# Reshaping a nanobody against a helix-turn-helix protein

Our target is a helix-turn-helix domain protein from Microbacterium: MTITATGEHALLTIDEVATELRRTPASVRWLIQDGQLKSGKLGGRRLIRRSDLNAWIEAAFAEAG

Our binder starts as this nanobody: EVQLQASGGGFVQPGGSLRLSCAASGATSSNGMMGWFRQAPGKEREFVSAISASDEFRHYYADSVKGRFTISRDNSKNTVYLQMNSLRAEDTATYYCAWLDLSDDDKPKSYWGQGTQVTVSS

The predicted pose of the binder on its target:
């Protein structure tokens, strides 16, 4: 968590994504369950790639309009 | 109602610089993002850059512009800037400013401004 969160390949926890989007962790989990936000497991932890979060943000601009 | 005013477009030679501005008015909240998109004739609109209302690690860039474009904001003016350096012909497009309201967990809303033309040619 402390040194690896800055690159395109950074992995984010659900809580980190929630903080970044200023949404609840429950909302982020729903996005994952609904298939809108891609995630994967690494060592039993559910993590989100920086690139996948960025893709979700791009899509949200287009779809929300 | 949120309204967005984009400005700063123009004509510039390759290698030159321009700064775009996007002024927002209305109920823009801290739970949102301002973004820039661009569309060249005959192409799909593409993402350029975005910045969140928060100051943390919330600057976003398309790969094609990283290292050349810098997004920033002026909280006192509710205005977002896109500094475009080392411009190339392929940056020629109409640039659109957008606001993404994320305050509703269920239903994000987006608002779009008028485009400003950027033309890069010798």

Numbering runs sequentially along each chain, without an antibody scheme. Every structure and every effect on binding here comes from a computational model, with nothing measured.

Let's look at the site. One target helix presents the hydrophobic Trp56, Ile57, Ala60 and Phe61, and the binder surrounds that last ring with Met33, Phe37, Ala50, Ala98, Leu100, Ser110 and Trp112. Nearby, target Glu20 and Leu21 lead into a loop bearing Arg22 and Arg23. All three binding loops, CDR1 to CDR3, take part, as does the framework. This nanobody is our first working design, and we compare each mutant with the working design of the moment.

## Phe57Ile/Arg58Lys/Leu100Glu/Ser110His

With Phe57Ile/Arg58Lys/Leu100Glu/Ser110His, predicted affinity decreases sharply. In the working design, CDR3's Leu100 rests on target Ala60 and Phe61, and its Ser110 hydrogen-bonds to the Phe61 backbone. Burying glutamate there is plausibly costly, but the mutant has no reliable pose, and we cannot separate the swaps.

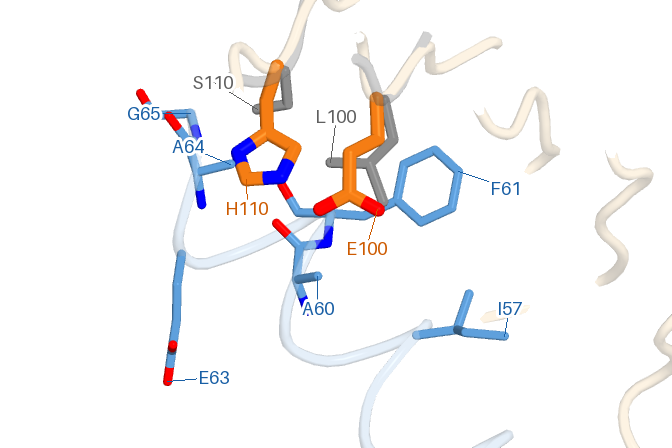
Leu100Glu and Ser110His are laid onto the earlier pose near target Ala60, Phe61 and Ala64, with old side chains gray, new ones orange and target residues blue. Throughout, dashed lines are the polar contacts of just the one model drawn; the description keeps to bonds found in a majority of the models.

## Gly35Ser/Phe57Ile/Leu102Val

Gly35Ser/Phe57Ile/Leu102Val is predicted to be very damaging. Binder Leu102 normally reaches target Leu21 and Trp56, while binder Gly35 grazes target Phe61. Valine may fall short, or serine may crowd the ring, though without a trustworthy pose both are guesses.

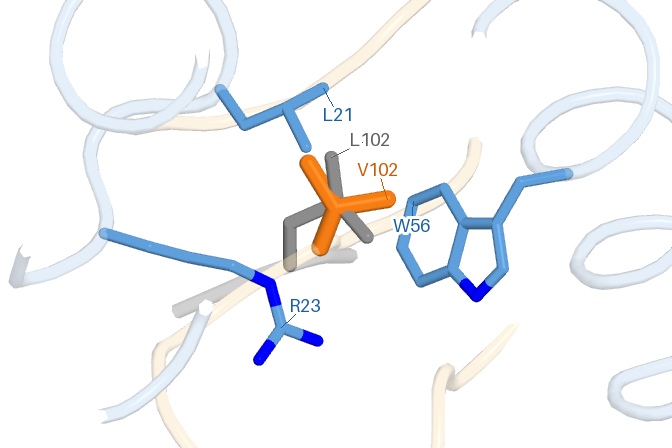
Leu102Val is shown with target Leu21, Arg23 and Trp56.

## Leu100Ile

Leu100Ile alone decreases predicted affinity steeply. The model can no longer place the binder with confidence. Isoleucine is just as hydrophobic but branches nearer the backbone, so with these neighbours, shape seems to matter against target Ala60 and Phe61.

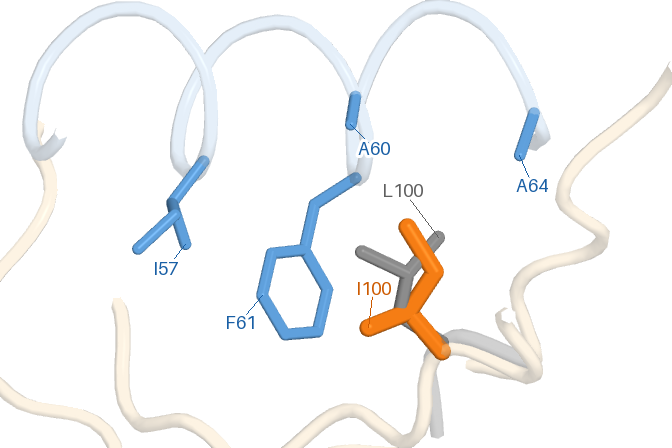
Leu100Ile appears beside target Ile57, Ala60 and Phe61.

## Ala50Gly/Asp104His/Asp105Thr/Pro108Arg

For Ala50Gly/Asp104His/Asp105Thr/Pro108Arg, predicted affinity decreases. The binder gives up Ala50's methyl against target Phe61 and replaces Asp105, which hydrogen-bonds to target Thr24. Losing proline might also loosen CDR3, but the pose is too uncertain to tell.

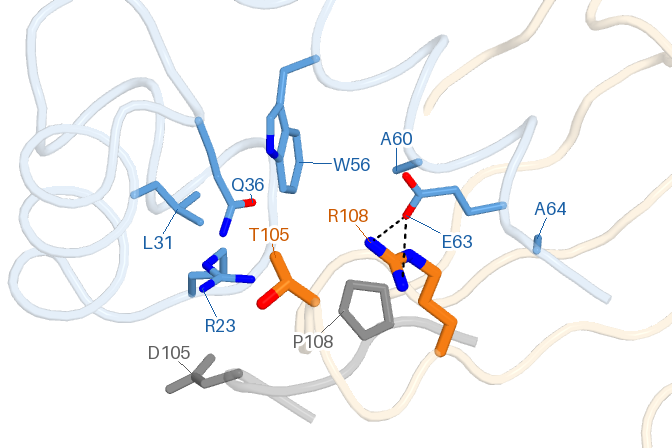
Pro108Arg and Asp105Thr are drawn with target Arg23, Trp56 and Glu63.

## Gly32Ala/Arg58Ile/Asp104Ser/Asp105Glu

Gly32Ala/Arg58Ile/Asp104Ser/Asp105Glu is predicted to be tolerated, without gain, so we leave it behind. Binder Ile58 leans on target Glu20 as arginine did. Binder positions 104 and 105 lose their hydrogen bonds to the target's Arg23 and Thr24 stretch, and binder Ser110 loses its bond to target Phe61. Apparently these bonds are dispensable here.

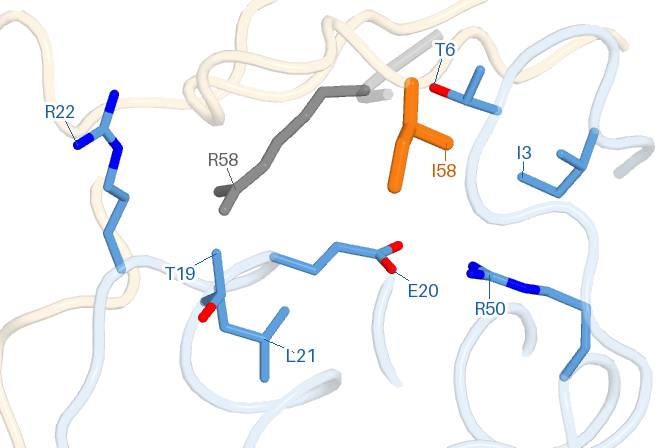
Arg58Ile is shown near target Glu20, Arg22 and Arg50.

## Met34Lys/Ser54Ala/Leu100Trp/Leu102Ile

Met34Lys/Ser54Ala/Leu100Trp/Leu102Ile brings a large decrease in predicted affinity, and no dependable pose. Both CDR3 leucines facing the hydrophobic helix change. Tryptophan may be too bulky beside target Phe61, and lysine at binder position 34, usually buried in a nanobody, could disturb the fold.

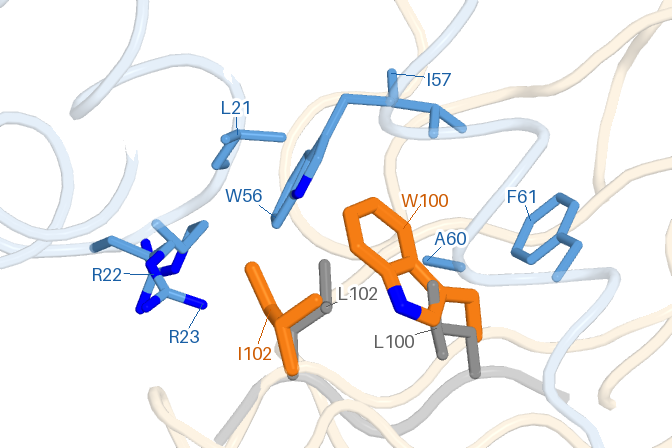
Leu100Trp and Leu102Ile appear with target Leu21, Trp56 and Phe61.

## Ala50Leu/Leu100Ile/Asp105Ser

Ala50Leu/Leu100Ile/Asp105Ser is predicted to be severely damaging. Binder positions 50 and 100 both border target Phe61 beforehand, and the new arrangement is unresolved. Leu100Ile is already costly alone, so we learn little about its companions.

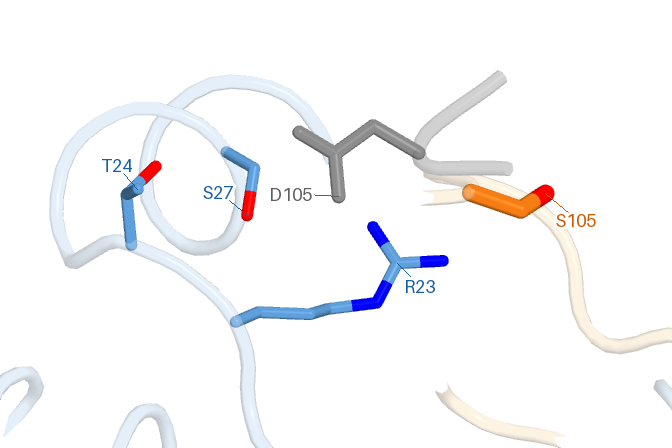
Asp105Ser is drawn beside target Arg23, Thr24 and Ser27.

## Leu100Ile/Leu102Phe/Ser110Phe

With Leu100Ile/Leu102Phe/Ser110Phe, predicted affinity is essentially unchanged. The binder shifts, and its Ile100 touches target Phe61 but no longer Ala60. Binder Phe102 keeps leucine's contacts and adds target Ile57 and Ala60, while binder Phe110 lies against target Ala60 and Ala64, giving up serine's hydrogen bond. The rings may compensate for Leu100Ile, whose cost evidently depends on context. We keep the working design.

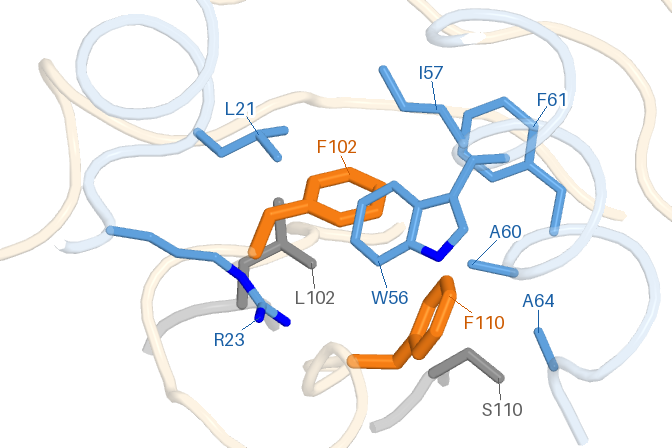
Leu102Phe and Ser110Phe are shown with target Trp56, Ile57, Ala60 and Ala64.

## Arg58Met/Leu100Val/Leu102Phe/Lys109Leu

Arg58Met/Leu100Val/Leu102Phe/Lys109Leu decreases predicted affinity greatly, leaving no credible pose. Binder Phe102 now comes without Phe110 and with a smaller residue facing target Phe61. Perhaps that ring alone cannot make up for losing binder Leu100.

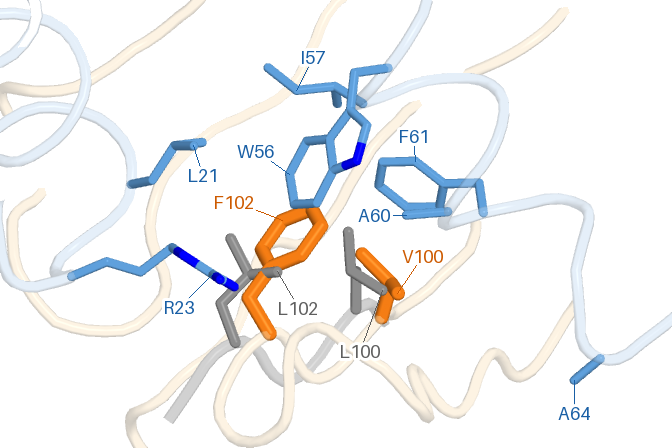
Leu102Phe and Leu100Val appear near target Leu21, Trp56 and Phe61.

## Ser52Arg

Ser52Arg increases predicted affinity substantially. This CDR2 serine has no lasting contact, whereas arginine hydrogen-bonds to the backbone of target Glu20 and lies along target Arg22. Binder Asn31 also gains a bond to the backbone of target Leu21. Arginines can stack their flat ends, and here reach and packing seem to outweigh the repulsion between like charges. This mutant becomes the working design.

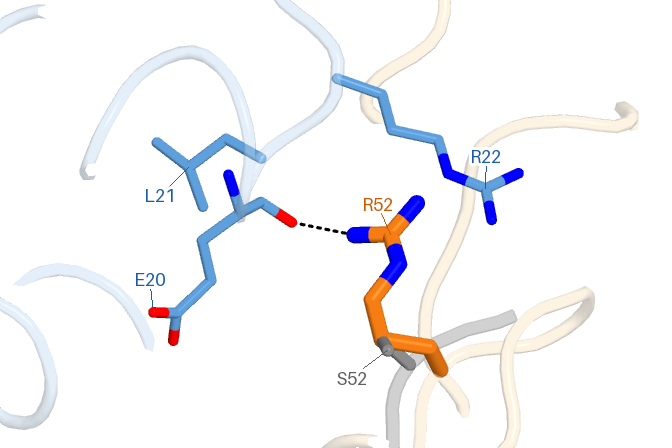
Ser52Arg is drawn with target Glu20, Leu21 and Arg22.

## Gly32Ala/Met33Leu/Asp106Thr

Gly32Ala/Met33Leu/Asp106Thr is predicted to be advantageous, and we carry all three swaps forward. In CDR1, Ala32 makes no stable contact, and Leu33 covers target Ile57 and Phe61 as methionine did. Binder Thr106 keeps a backbone bond to target Arg23, while binder Ser54 loses a hydrogen bond to target Arg22. These contacts don't explain the gain.

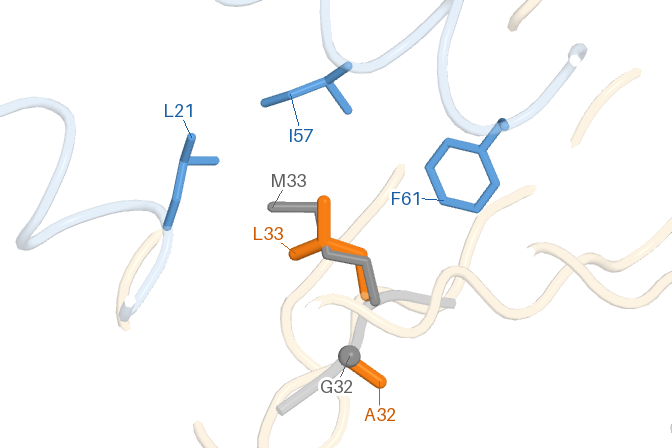
Met33Leu and Gly32Ala are shown beside target Leu21, Ile57 and Phe61.

## Ser29Thr

Ser29Thr leaves predicted affinity about level and is not adopted. Neither residue at this CDR1 position engages the target, and small packing losses at binder Asn31 and Pro108 seem to cost little.

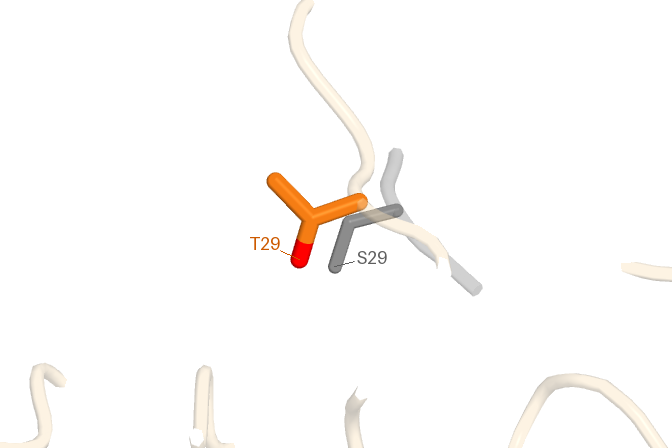
Ser29Thr appears with no target residue close enough to draw.

## Ser54Ala

Ser54Ala is predicted to be neutral, so the working design stands. This CDR2 position now has no persistent contact either way, which may be why its hydroxyl is expendable. Binder Arg58 also slips off target Glu20 without evident penalty.

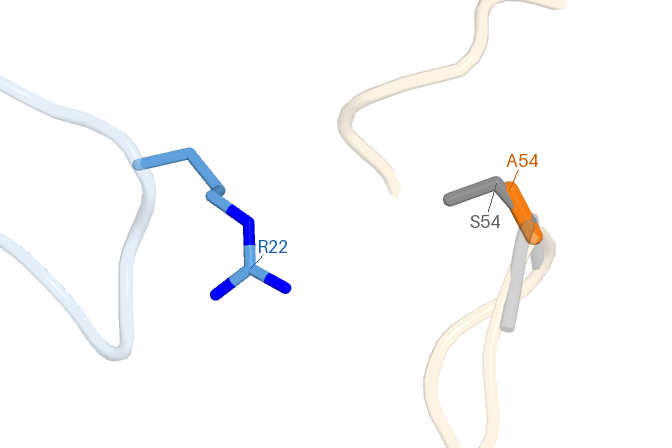
Ser54Ala is drawn near target Arg22.

## Ser29Thr/Asp55Tyr/Asp104Gln/Lys107Arg

With Ser29Thr/Asp55Tyr/Asp104Gln/Lys107Arg, predicted affinity increases, giving us a new working design. Where CDR3's Lys107 only brushes the target's tail, Arg107 forms salt bridges with target Asp34 and Glu63. In CDR2, Tyr55 trades aspartate's salt bridge with target Arg22 for packing, and binder Glu56 takes over the charge pairing. Binder Gln104 preserves the backbone bond to target Arg23, though binder Arg52 loses its bond to target Glu20. The new salt bridges plausibly help, but no single swap can claim the gain.

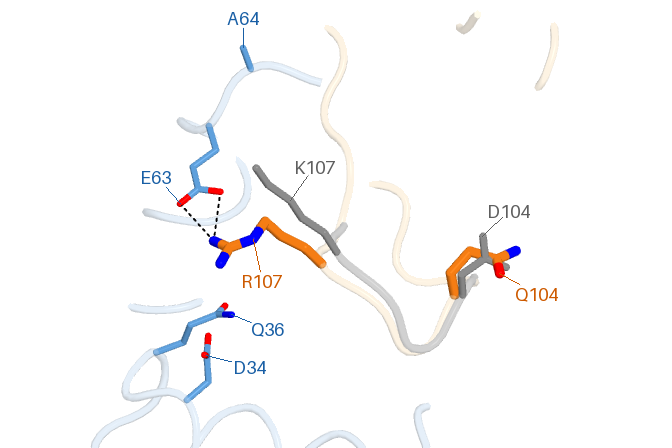
Lys107Arg and Asp104Gln are shown with target Asp34, Gln36 and Glu63.

## Gly35Ser/Arg52Ile/Trp99Phe/Leu102Asn

Gly35Ser/Arg52Ile/Trp99Phe/Leu102Asn is predicted to be highly damaging. It removes the arginine lying along target Arg22 and puts a polar amide where leucine meets target Arg23 and Trp56. Either could hurt, but there is no convincing pose to inspect.

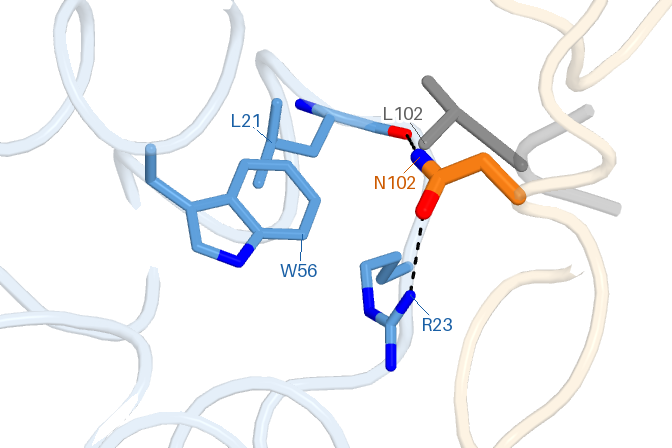
Leu102Asn appears beside target Leu21, Arg23 and Trp56.

## Asn31Tyr/Leu102Phe/Ser110Asp

Under Asn31Tyr/Leu102Phe/Ser110Asp, predicted affinity decreases drastically, and the placement becomes uncertain. Binder Asn31 normally bonds to the target backbone at Leu21 and Arg22, and binder Ser110 does so at Phe61 and Glu63. Tyrosine may not fit, and aspartate cannot donate a hydrogen bond as serine does.

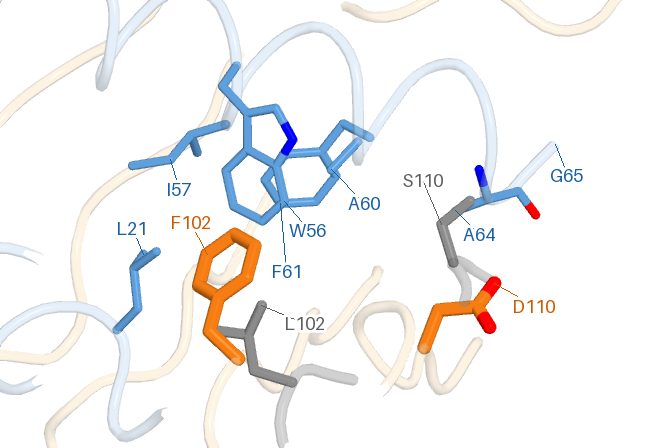
Leu102Phe and Ser110Asp are drawn with target Trp56, Phe61 and Ala64.

## Lys109Glu

Lys109Glu is predicted to be tolerated but no better, and we don't keep it. This CDR3 position loses touch with target Gly65, and binder Arg107 loses its salt bridge to target Glu63. Those contacts with the target's tail probably contribute little.

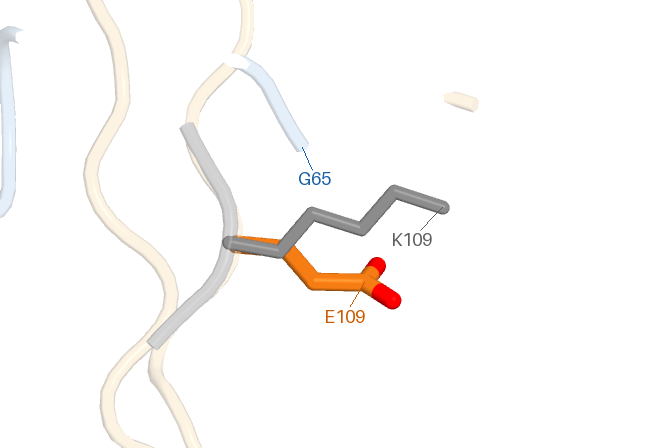
Lys109Glu is shown near target Gly65.

## The swaps together

The best design overall carries Ser29Thr/Gly32Ala/Met33Leu/Ser52Arg/Asp55Tyr/Asp104Gln/Asp106Thr/Lys107Arg. Its predicted affinity is far above the starting nanobody's, and its interface is modelled with confidence.

Here is its sequence: EVQLQASGGGFVQPGGSLRLSCAASGATTSNALMGWFRQAPGKEREFVSAIRASYEFRHYYADSVKGRFTISRDNSKNTVYLQMNSLRAEDTATYYCAWLDLSQDTRPKSYWGQGTQVTVSS

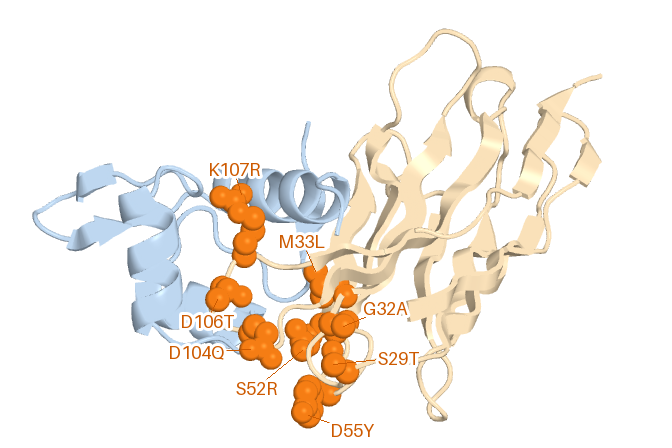
The whole complex shows the target in pale blue, the binder in pale orange and the changed side chains as orange spheres.

So what does this target want? The predictions favor a snug hydrophobic pocket for its Phe61, lined by binder Leu33, Phe37, Ala50, Ala98, Leu100 and Trp112, with binder Leu102 covering target Trp56. They favor small hydrogen-bond donors at binder positions 31 and 110, and a CDR3 backbone running along target Arg23, where side chains at binder positions 104 to 106 have some freedom.

Around that core, they favor arginine at binder position 52, the clearest individual gain. As a group, binder Tyr55 and Glu56 beside target Arg22, and binder Arg107 toward target Asp34 and Glu63, also look useful.

They argue against changing binder Leu100 without compensating packing, even to isoleucine. Less certainly, since the evidence comes from combined swaps, they discourage resizing binder Gly35 or Ala50, placing a charge at binder position 100 or 110, and putting a polar or beta-branched side chain at binder position 102.